Designing a minibinder against a Brevundimonas helix-turn-helix regulator

A phenylalanine projects from a helix near the start of our target, a helix-turn-helix transcriptional regulator from Brevundimonas. The binding site runs from this ring across a loop to the next helix, mixing nonpolar and charged side chains.

Target sequence: MRSDAALFDERMAHLKAGRDVVLPVEVSRLVLNGATLPRALRKWRGLTQVQLAEMTGLAQSYLSELEAQEGKKGTAEAWTKIAQALDVPADWLARDDA

Starting minibinder, 70 residues: SPRARALRIFELGARQARDPGRVAAALFQLLREFLRRVREGRRDPEEFADSVDRIARERFPEIDWDRPLD

Predicted structure:
Amino acid sequence: MRSDAALFDERMAHLKAGRDVVLPVEVSRLVLNGATLPRALRKWRGLTQVQLAEMTGLAQSYLSELEAQEGKKGTAEAWTKIAQALDVPADWLARDDA
Amino acid sequence: SPRARALRIFELGARQARDPGRVAAALFQLLREFLRRVREGRRDPEEFADSVDRIARERFPEIDWDRPLD
């Protein structure tokens, strides 16, 4: 089993190589307190789901499913609209998670 | 609580580092993985908090980990 220190060093190497996303501290804090990343980003921008729905043209119920812990996969187009509305790089909402 | 102790480490690193984005990102990845394992019942929360504290002090000795949060 990989030690905690080895895991940390691996993630540090990924950060130094530019392979990991560097999130705003407040977004990281929200995620550590239980928010999913898209929900944390929306809340960080100070937007409601209704406001984001209006900005993206997506149904609020769809956004709720995309933001859920066990949420829908979503389309690349939907995530692009969300990233644009939130004014964040699309890479931050990429689906390559562990 | 062990979770609060671990989150305190994140906060101290984020506030004191010369490169707060990089230090905060490294601690975030460690904490997210540990919280996942604790949630799944694969990790003791006290051992987790102790491990985070130890790693932070060893890898970022320049940070004052005993500083109170305002």
């Amino acid at each position: 089993m990989r030690s905690d220190a080895a895991l940390f060093d691996e993630r540090m190497a990924h950060l130094k190589a530019g392979r990991d996303v560097v999130l705003p501290v407040e977004v990281s804090r929200l995620v550590l307190n239980g928010a999913t990343l898209p929900r944390a980003l929306r809340k960080w921008r100070g937007l409601t789901q209704v406001q984001l729905a209006e900005m993206t043209g997506l149904a609020q119920s769809y956004l709720s499913e995309l933001e859920a812990q066990e949420g829908k996969k979503g389309t690349a187009e939907a995530w692009t609209k969300i990233a644009q509305a939130l004014d964040v790089p699309a890479d931050w909402l990429a689906r390559d998670d562990a | 609580s062990p979770r609060a102790r671990a989150l305190r480490i994140f906060e101290l690193g984020a506030r004191q580092a010369r490169d707060p984005g990089r230090v905060a990102a490294a601690l975030f990845q460690l904490l997210r993985e540990f919280l996942r394992r604790v949630r799944e019942g694969r990790r003791d929360p006290e051992e987790f908090a102790d491990s985070v504290d130890r790693i932070a002090r060893e890898r970022f000795p320049e940070i004052d980990w005993d500083r109170p949060l305002d």

Every structure and outcome here is a computed prediction, untested by experiment.

Initially, binder helix 1 lies against target Val25, Ser28, Arg29 and Leu32, helix 2 spans the site, and helix 3 meets target Asp4, Ala5, Phe8 and Asp9. Each step mutates the parent, meaning the best binder so far, and mutations carry forward only when they score above it.

1. We begin with E11Y and F34S. Binder Glu11 forms a salt bridge with target Arg29, while binder Phe34 has no steady partner. The predicted effect is negative. The tyrosine rests against Arg29 and the serine grazes target Asp4. Losing the charge pair may contribute, though the two mutations cannot be separated.

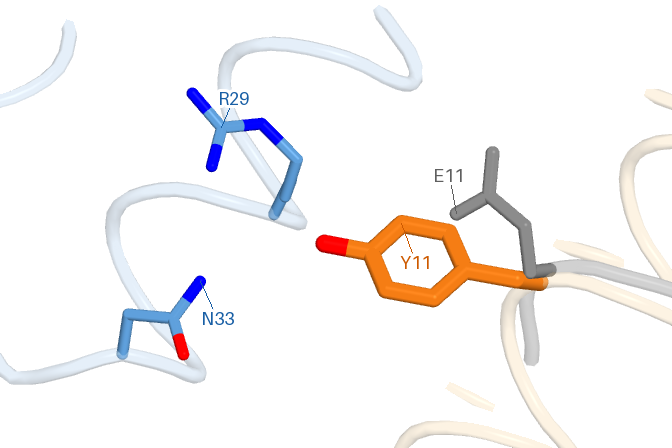
E11Y beside target Arg29 and Asn33, with the old side chain gray, the new one orange and target residues blue. Each close-up shows one of several predicted models, with close polar atoms joined by dashes; only those that persist from model to model count as bonds in the text.

2. R22L replaces a helix 2 arginine that only brushes target Met12, Leu15 and Lys16. It is predicted to strengthen binding and joins the parent. Leucine settles against these same residues, probably because it suits their nonpolar surfaces and removes a positive charge near the lysine.

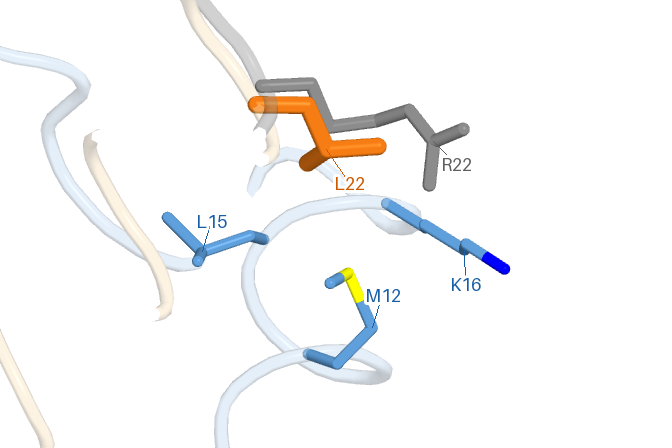
R22L with target Met12, Leu15 and Lys16.

3. Next come L27V and Q29W. Binder Leu27 grazes target Phe8, and binder Gln29 hydrogen-bonds to target Arg11. The pair scores below the parent. Valine remains marginal, while tryptophan leans on Arg11 without the hydrogen bond, a possible source of the loss.

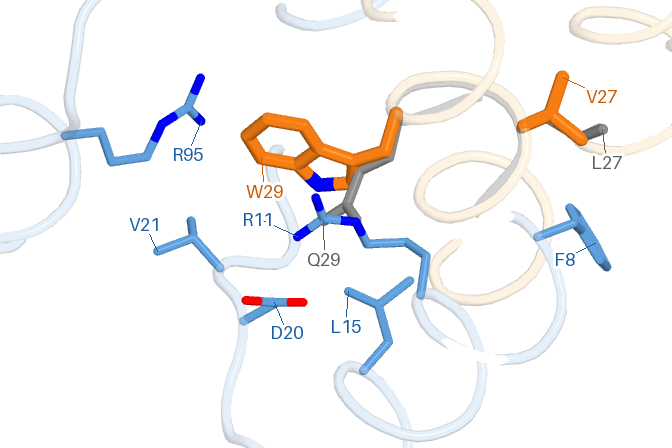
Q29W and L27V near target Phe8, Arg11 and Leu15.

4. L30F and I55K alter two neighbours of target Phe8, with the isoleucine also touching target Asp4 and Ala5. The result is a large predicted loss. The new ring reaches target Asp4, Leu7 and Phe8, and the lysine pairs with target Asp9, but binder Leu22 leaves target Met12 and Lys16. Disturbed nonpolar packing may outweigh the added salt bridge.

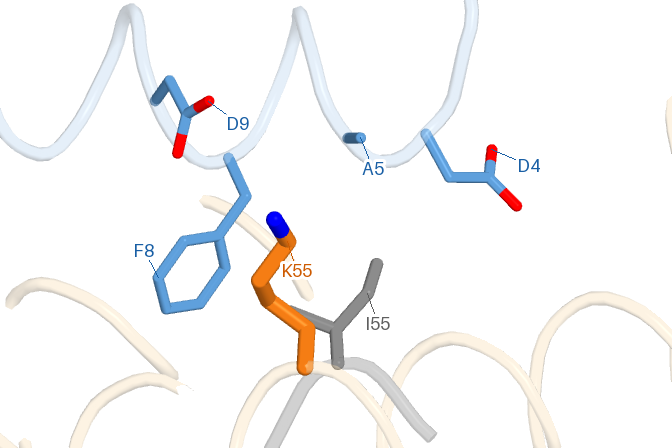
I55K with target Asp4, Ala5, Phe8 and Asp9.

5. F10M changes a helix 1 ring lying across target Val25, Ser28, Arg29 and Leu32. It scores far below the parent. Methionine keeps only Ser28 and Leu32, suggesting that a thin, flexible chain cannot cover this surface as a broad ring does.

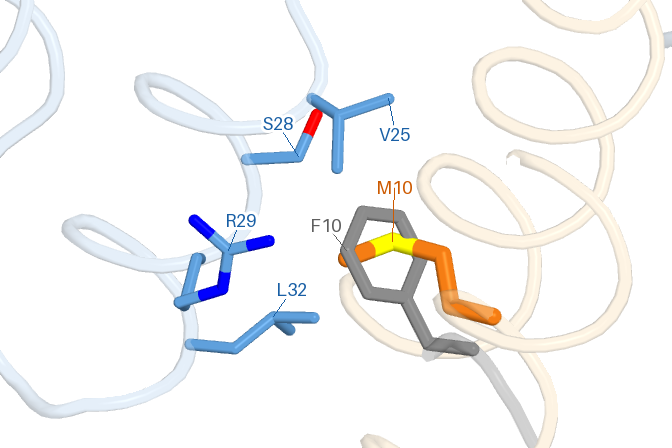
F10M with target Val25, Ser28, Arg29 and Leu32.

6. In helix 2, F28Q replaces a ring nestled against target Leu23, Ser28, Val31 and Leu32. The mutation is predicted to weaken binding. Glutamine retains just the serine contact, presumably because its polar amide is a poor partner for leucine and valine.

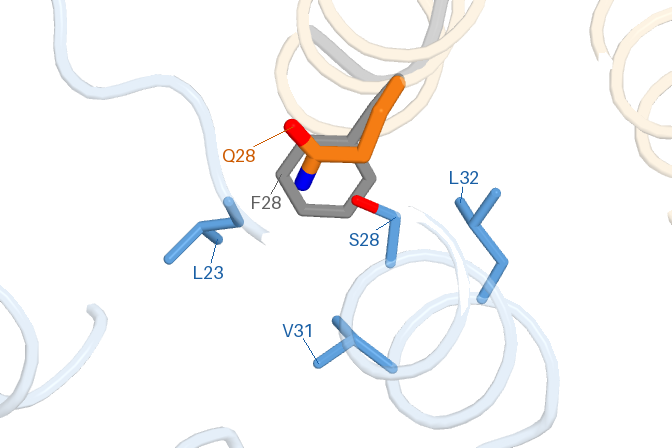
F28Q with target Leu23, Ser28, Val31 and Leu32.

7. F28A changes that same ring, and R43F replaces a loop arginine paired with target Asp4. The predicted effect is strongly negative. The binder can no longer be placed reliably, so its new contacts are unknown. Removing both a nonpolar anchor and a salt bridge is a plausible cause.

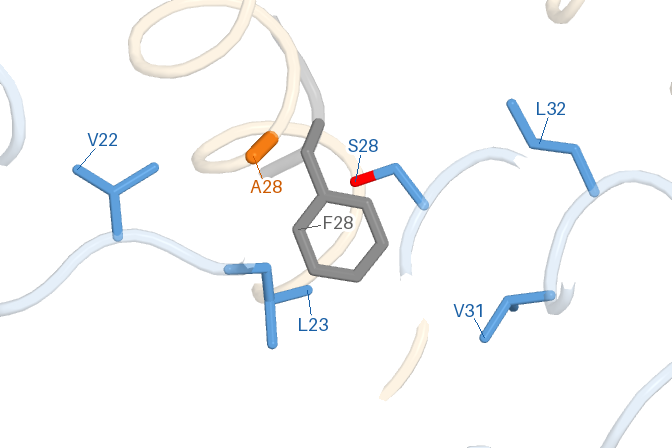
F28A near target Leu23, Ser28, Val31 and Leu32.

8. F28Y and R43E revisit the ring beside target Leu23 and the arginine paired with target Asp4. The design scores about level with the parent, which stays. Tyrosine preserves the ring's contacts. Glutamate finds no steady partner, but binder Arg37 now pairs with Asp4, perhaps compensating.

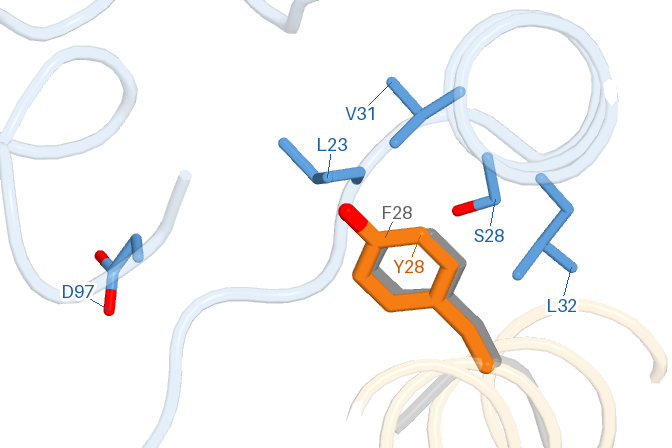
F28Y with target Leu23, Ser28, Val31, Leu32 and Asp97.

9. This step combines L22W and A25V. The leucine covers target Met12, Leu15 and Lys16, and the alanine sits against target Leu15 and Val22. A predicted loss follows. Valine keeps the alanine's partners, whereas tryptophan holds only Lys16. Either larger side chain may fit this stretch less well.

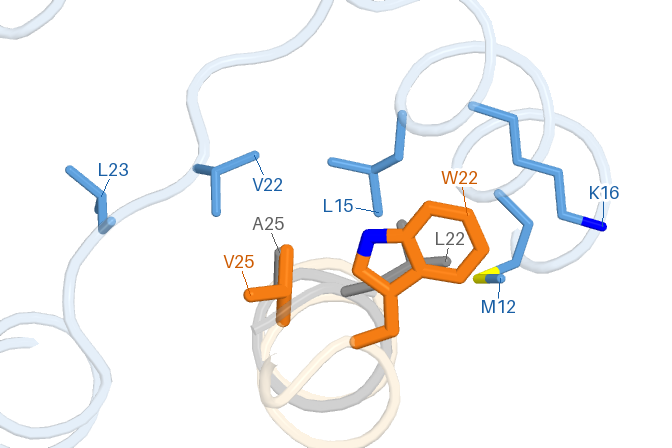
L22W and A25V near target Met12, Leu15, Lys16 and Val22.

10. Consider A14R with R32V. Binder Ala14 skims target Val25, while binder Arg32 forms salt bridges with target Asp96 and Asp97 and touches target Ala98. The pair is predicted to weaken binding greatly, and no dependable arrangement emerges. Crowding by the new arginine or lost attraction to the target's acidic tail could be responsible.

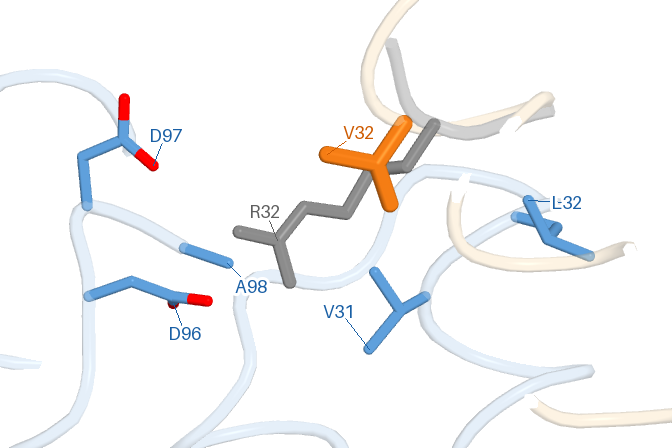
R32V laid onto the parent's pose, near target Asp96, Asp97 and Ala98.

11. A24M lengthens a helix 2 side chain in faint contact with target Val25. The predicted loss is large. Methionine only grazes target Leu23, and the binder shifts, drawing its Phe10 away from target Val25 and Arg29. There seems to be too little room for a long side chain here.

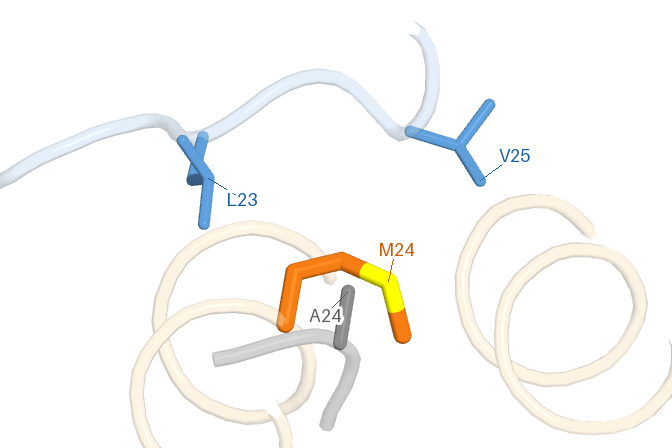
A24M with target Leu23 and Val25.

12. L31F and E33A replace a leucine resting on target Leu32 and a glutamate just reaching target Leu7. The variant scores below the parent. Phenylalanine still meets Leu32, alanine has no steady contact, and binder Phe34 picks up target Leu7. These contacts do not explain the loss.

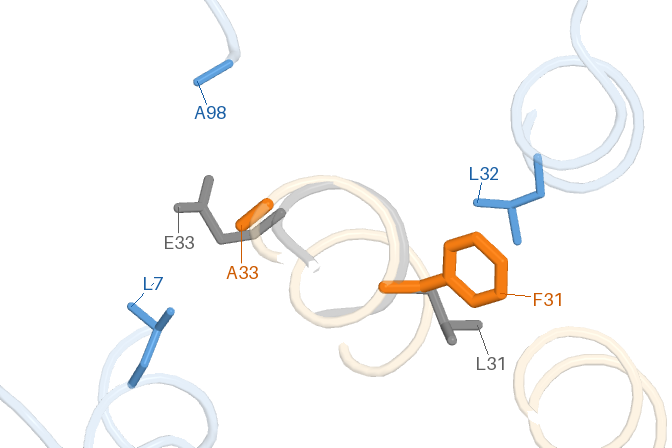
L31F and E33A with target Leu7, Leu32 and Ala98.

13. R59G acts on helix 3, where arginine lies against target Phe8 and pairs with target Asp9. The predicted effect is negative. Glycine scarcely reaches Phe8 and cannot form the salt bridge. Those losses likely matter, and glycine may also loosen the helix.

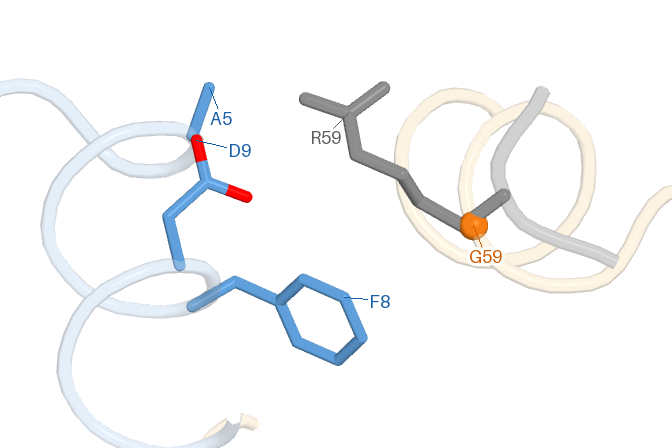
R59G with target Ala5, Phe8 and Asp9.

14. F10V and A25S change the ring spanning target Val25, Ser28, Arg29 and Leu32, and the alanine facing target Leu15 and Val22. Together they score far below the parent, with no reliable placement. Valine probably covers too little surface, and serine may put a hydroxyl in nonpolar surroundings.

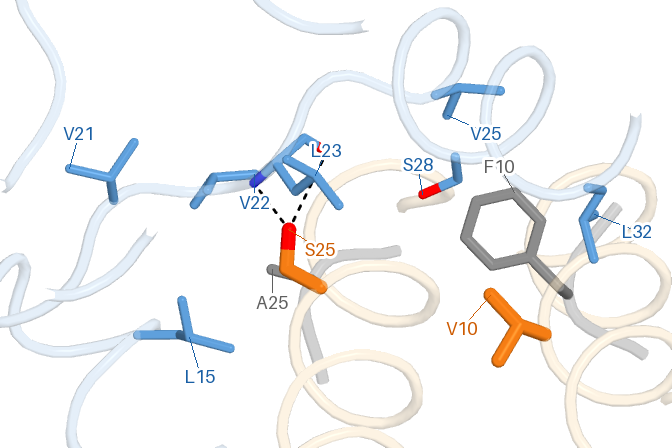
A25S and F10V near target Leu15, Val22, Val25 and Leu32.

15. Now take A25I and L27Y. The alanine contacts target Leu15 and Val22, and the leucine lightly touches target Phe8. Binding is predicted to weaken sharply. The binder moves, and neither new side chain finds a steady partner, suggesting that the original arrangement cannot hold the extra bulk.

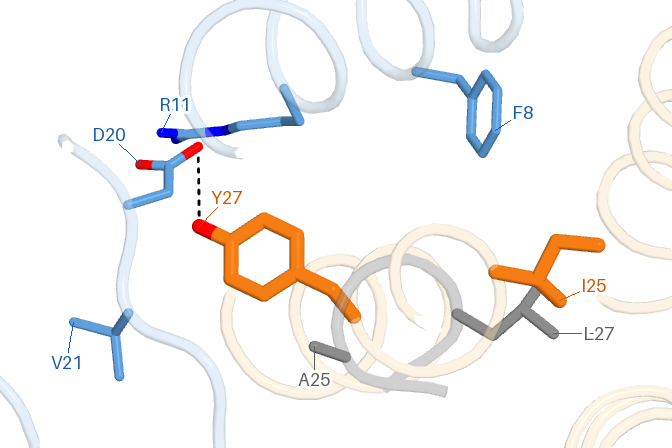
A25I and L27Y, with the parent laid onto the new pose, near target Phe8, Arg11, Asp20 and Val21.

16. E11Q and F28W alter the glutamate paired with target Arg29 and the ring against target Leu23, Ser28, Val31 and Leu32. The outcome is a large predicted loss, with the binder's position left uncertain. Tryptophan may be too big for this patch, and the missing charge may add to the cost.

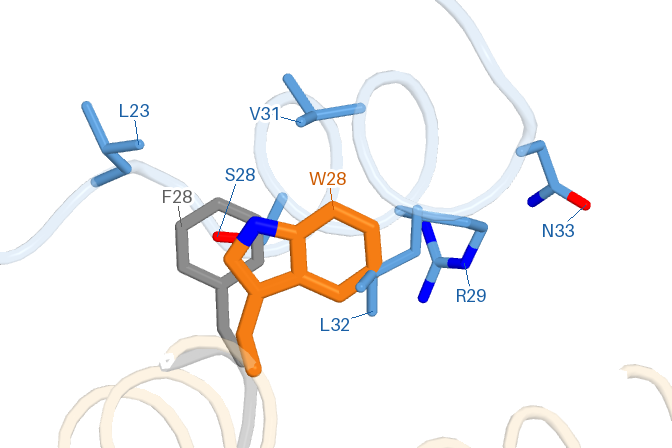
F28W laid onto the parent's pose, near target Leu23, Ser28, Val31 and Leu32.

17. F28Y returns alongside Q29Y. The phenylalanine occupies the same patch, and the glutamine hydrogen-bonds to target Arg11. The predicted effect is positive, and both mutations enter the parent. Binder Tyr28 keeps the ring's contacts, while binder Tyr29 lies against target Arg11 and Leu15 and hydrogen-bonds to the backbone of target Val21. These added interactions may explain the gain, although neither mutation is tested alone.

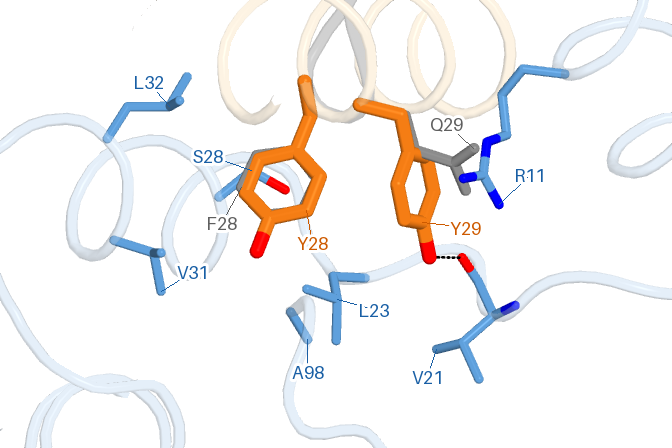
F28Y and Q29Y near target Arg11, Val21, Leu23 and Leu32.

18. G21A and L35E lie toward opposite ends of helix 2, where glycine brushes target Val22 and leucine brushes target Leu32. The pair scores above the parent and is kept. Alanine lightly touches target Val22 and Val25, glutamate stays marginal, and binder Ala24 now rests on Val25. Alanine might steady the helix, but such small contact changes leave the cause unclear.

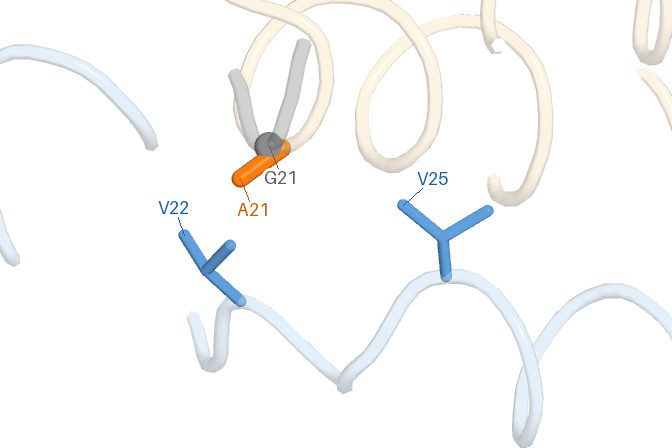
G21A with target Val22 and Val25.

19. E11Q and A25H replace the glutamate bridging to target Arg29 and the alanine against target Leu15 and Val22. The predicted effect is strongly negative. Histidine adds contact with target Arg11 and a hydrogen bond to target Asp20, but glutamine hardly reaches Arg29. Binder Tyr29 also loses target Leu15, and binder Arg37 loses target Asp4. The new contacts apparently fail to repay those lost.

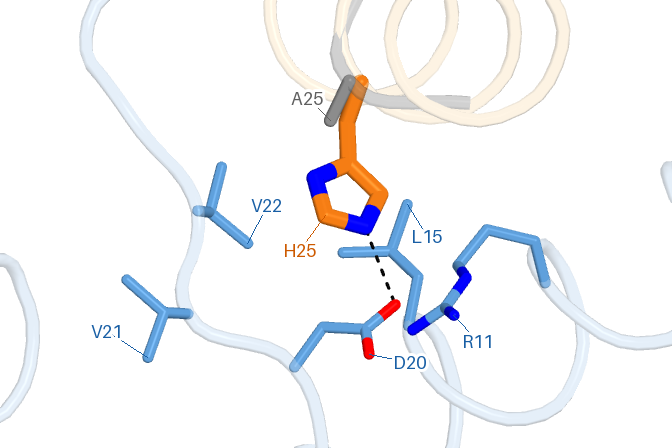
A25H near target Arg11, Leu15, Asp20 and Val22.

The best design comes from step 18. It carries G21A, R22L, F28Y, Q29Y and L35E, scores far above the start and has a confidently predicted interface.

Final sequence: SPRARALRIFELGARQARDPALVAAALYYLLREFERRVREGRRDPEEFADSVDRIARERFPEIDWDRPLD

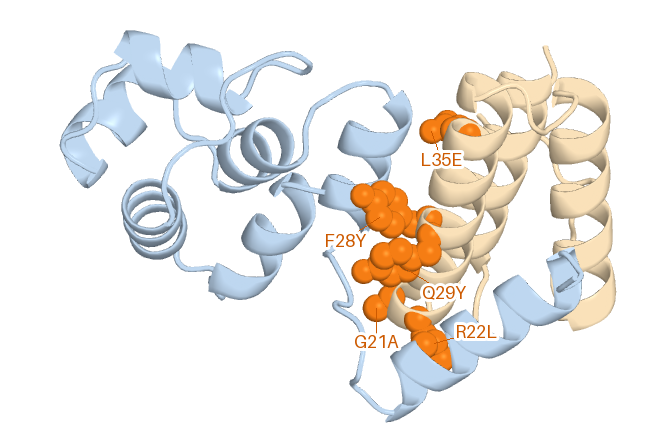
The final complex, with the target pale blue, the binder pale orange and side chains that differ from the start as orange spheres.

For this target, the predictions favor nonpolar side chains closely matched to the available space. On the binder, that means phenylalanine at position 10 and phenylalanine or tyrosine at 28, both beside target Ser28 and Leu32, and leucine at 22 against target Met12, Leu15 and Lys16. Tyrosine at 29, introduced together with binder Tyr28, combines packing with a backbone hydrogen bond.

They also favor keeping binder Arg59 against target Phe8 and Asp9. With less certainty, since the evidence comes from paired mutations, they support binder Leu30 and Ile55 around target Phe8, binder Glu11 opposite target Arg29, and alanine at binder position 25.

The changes they disfavor are removing the rings at binder positions 10 and 28, adding bulk at 24 and, probably, enlarging 25 or placing tryptophan at 22, 28 or 29. Extra contacts appear useful mainly when the existing packing and charge pairs survive.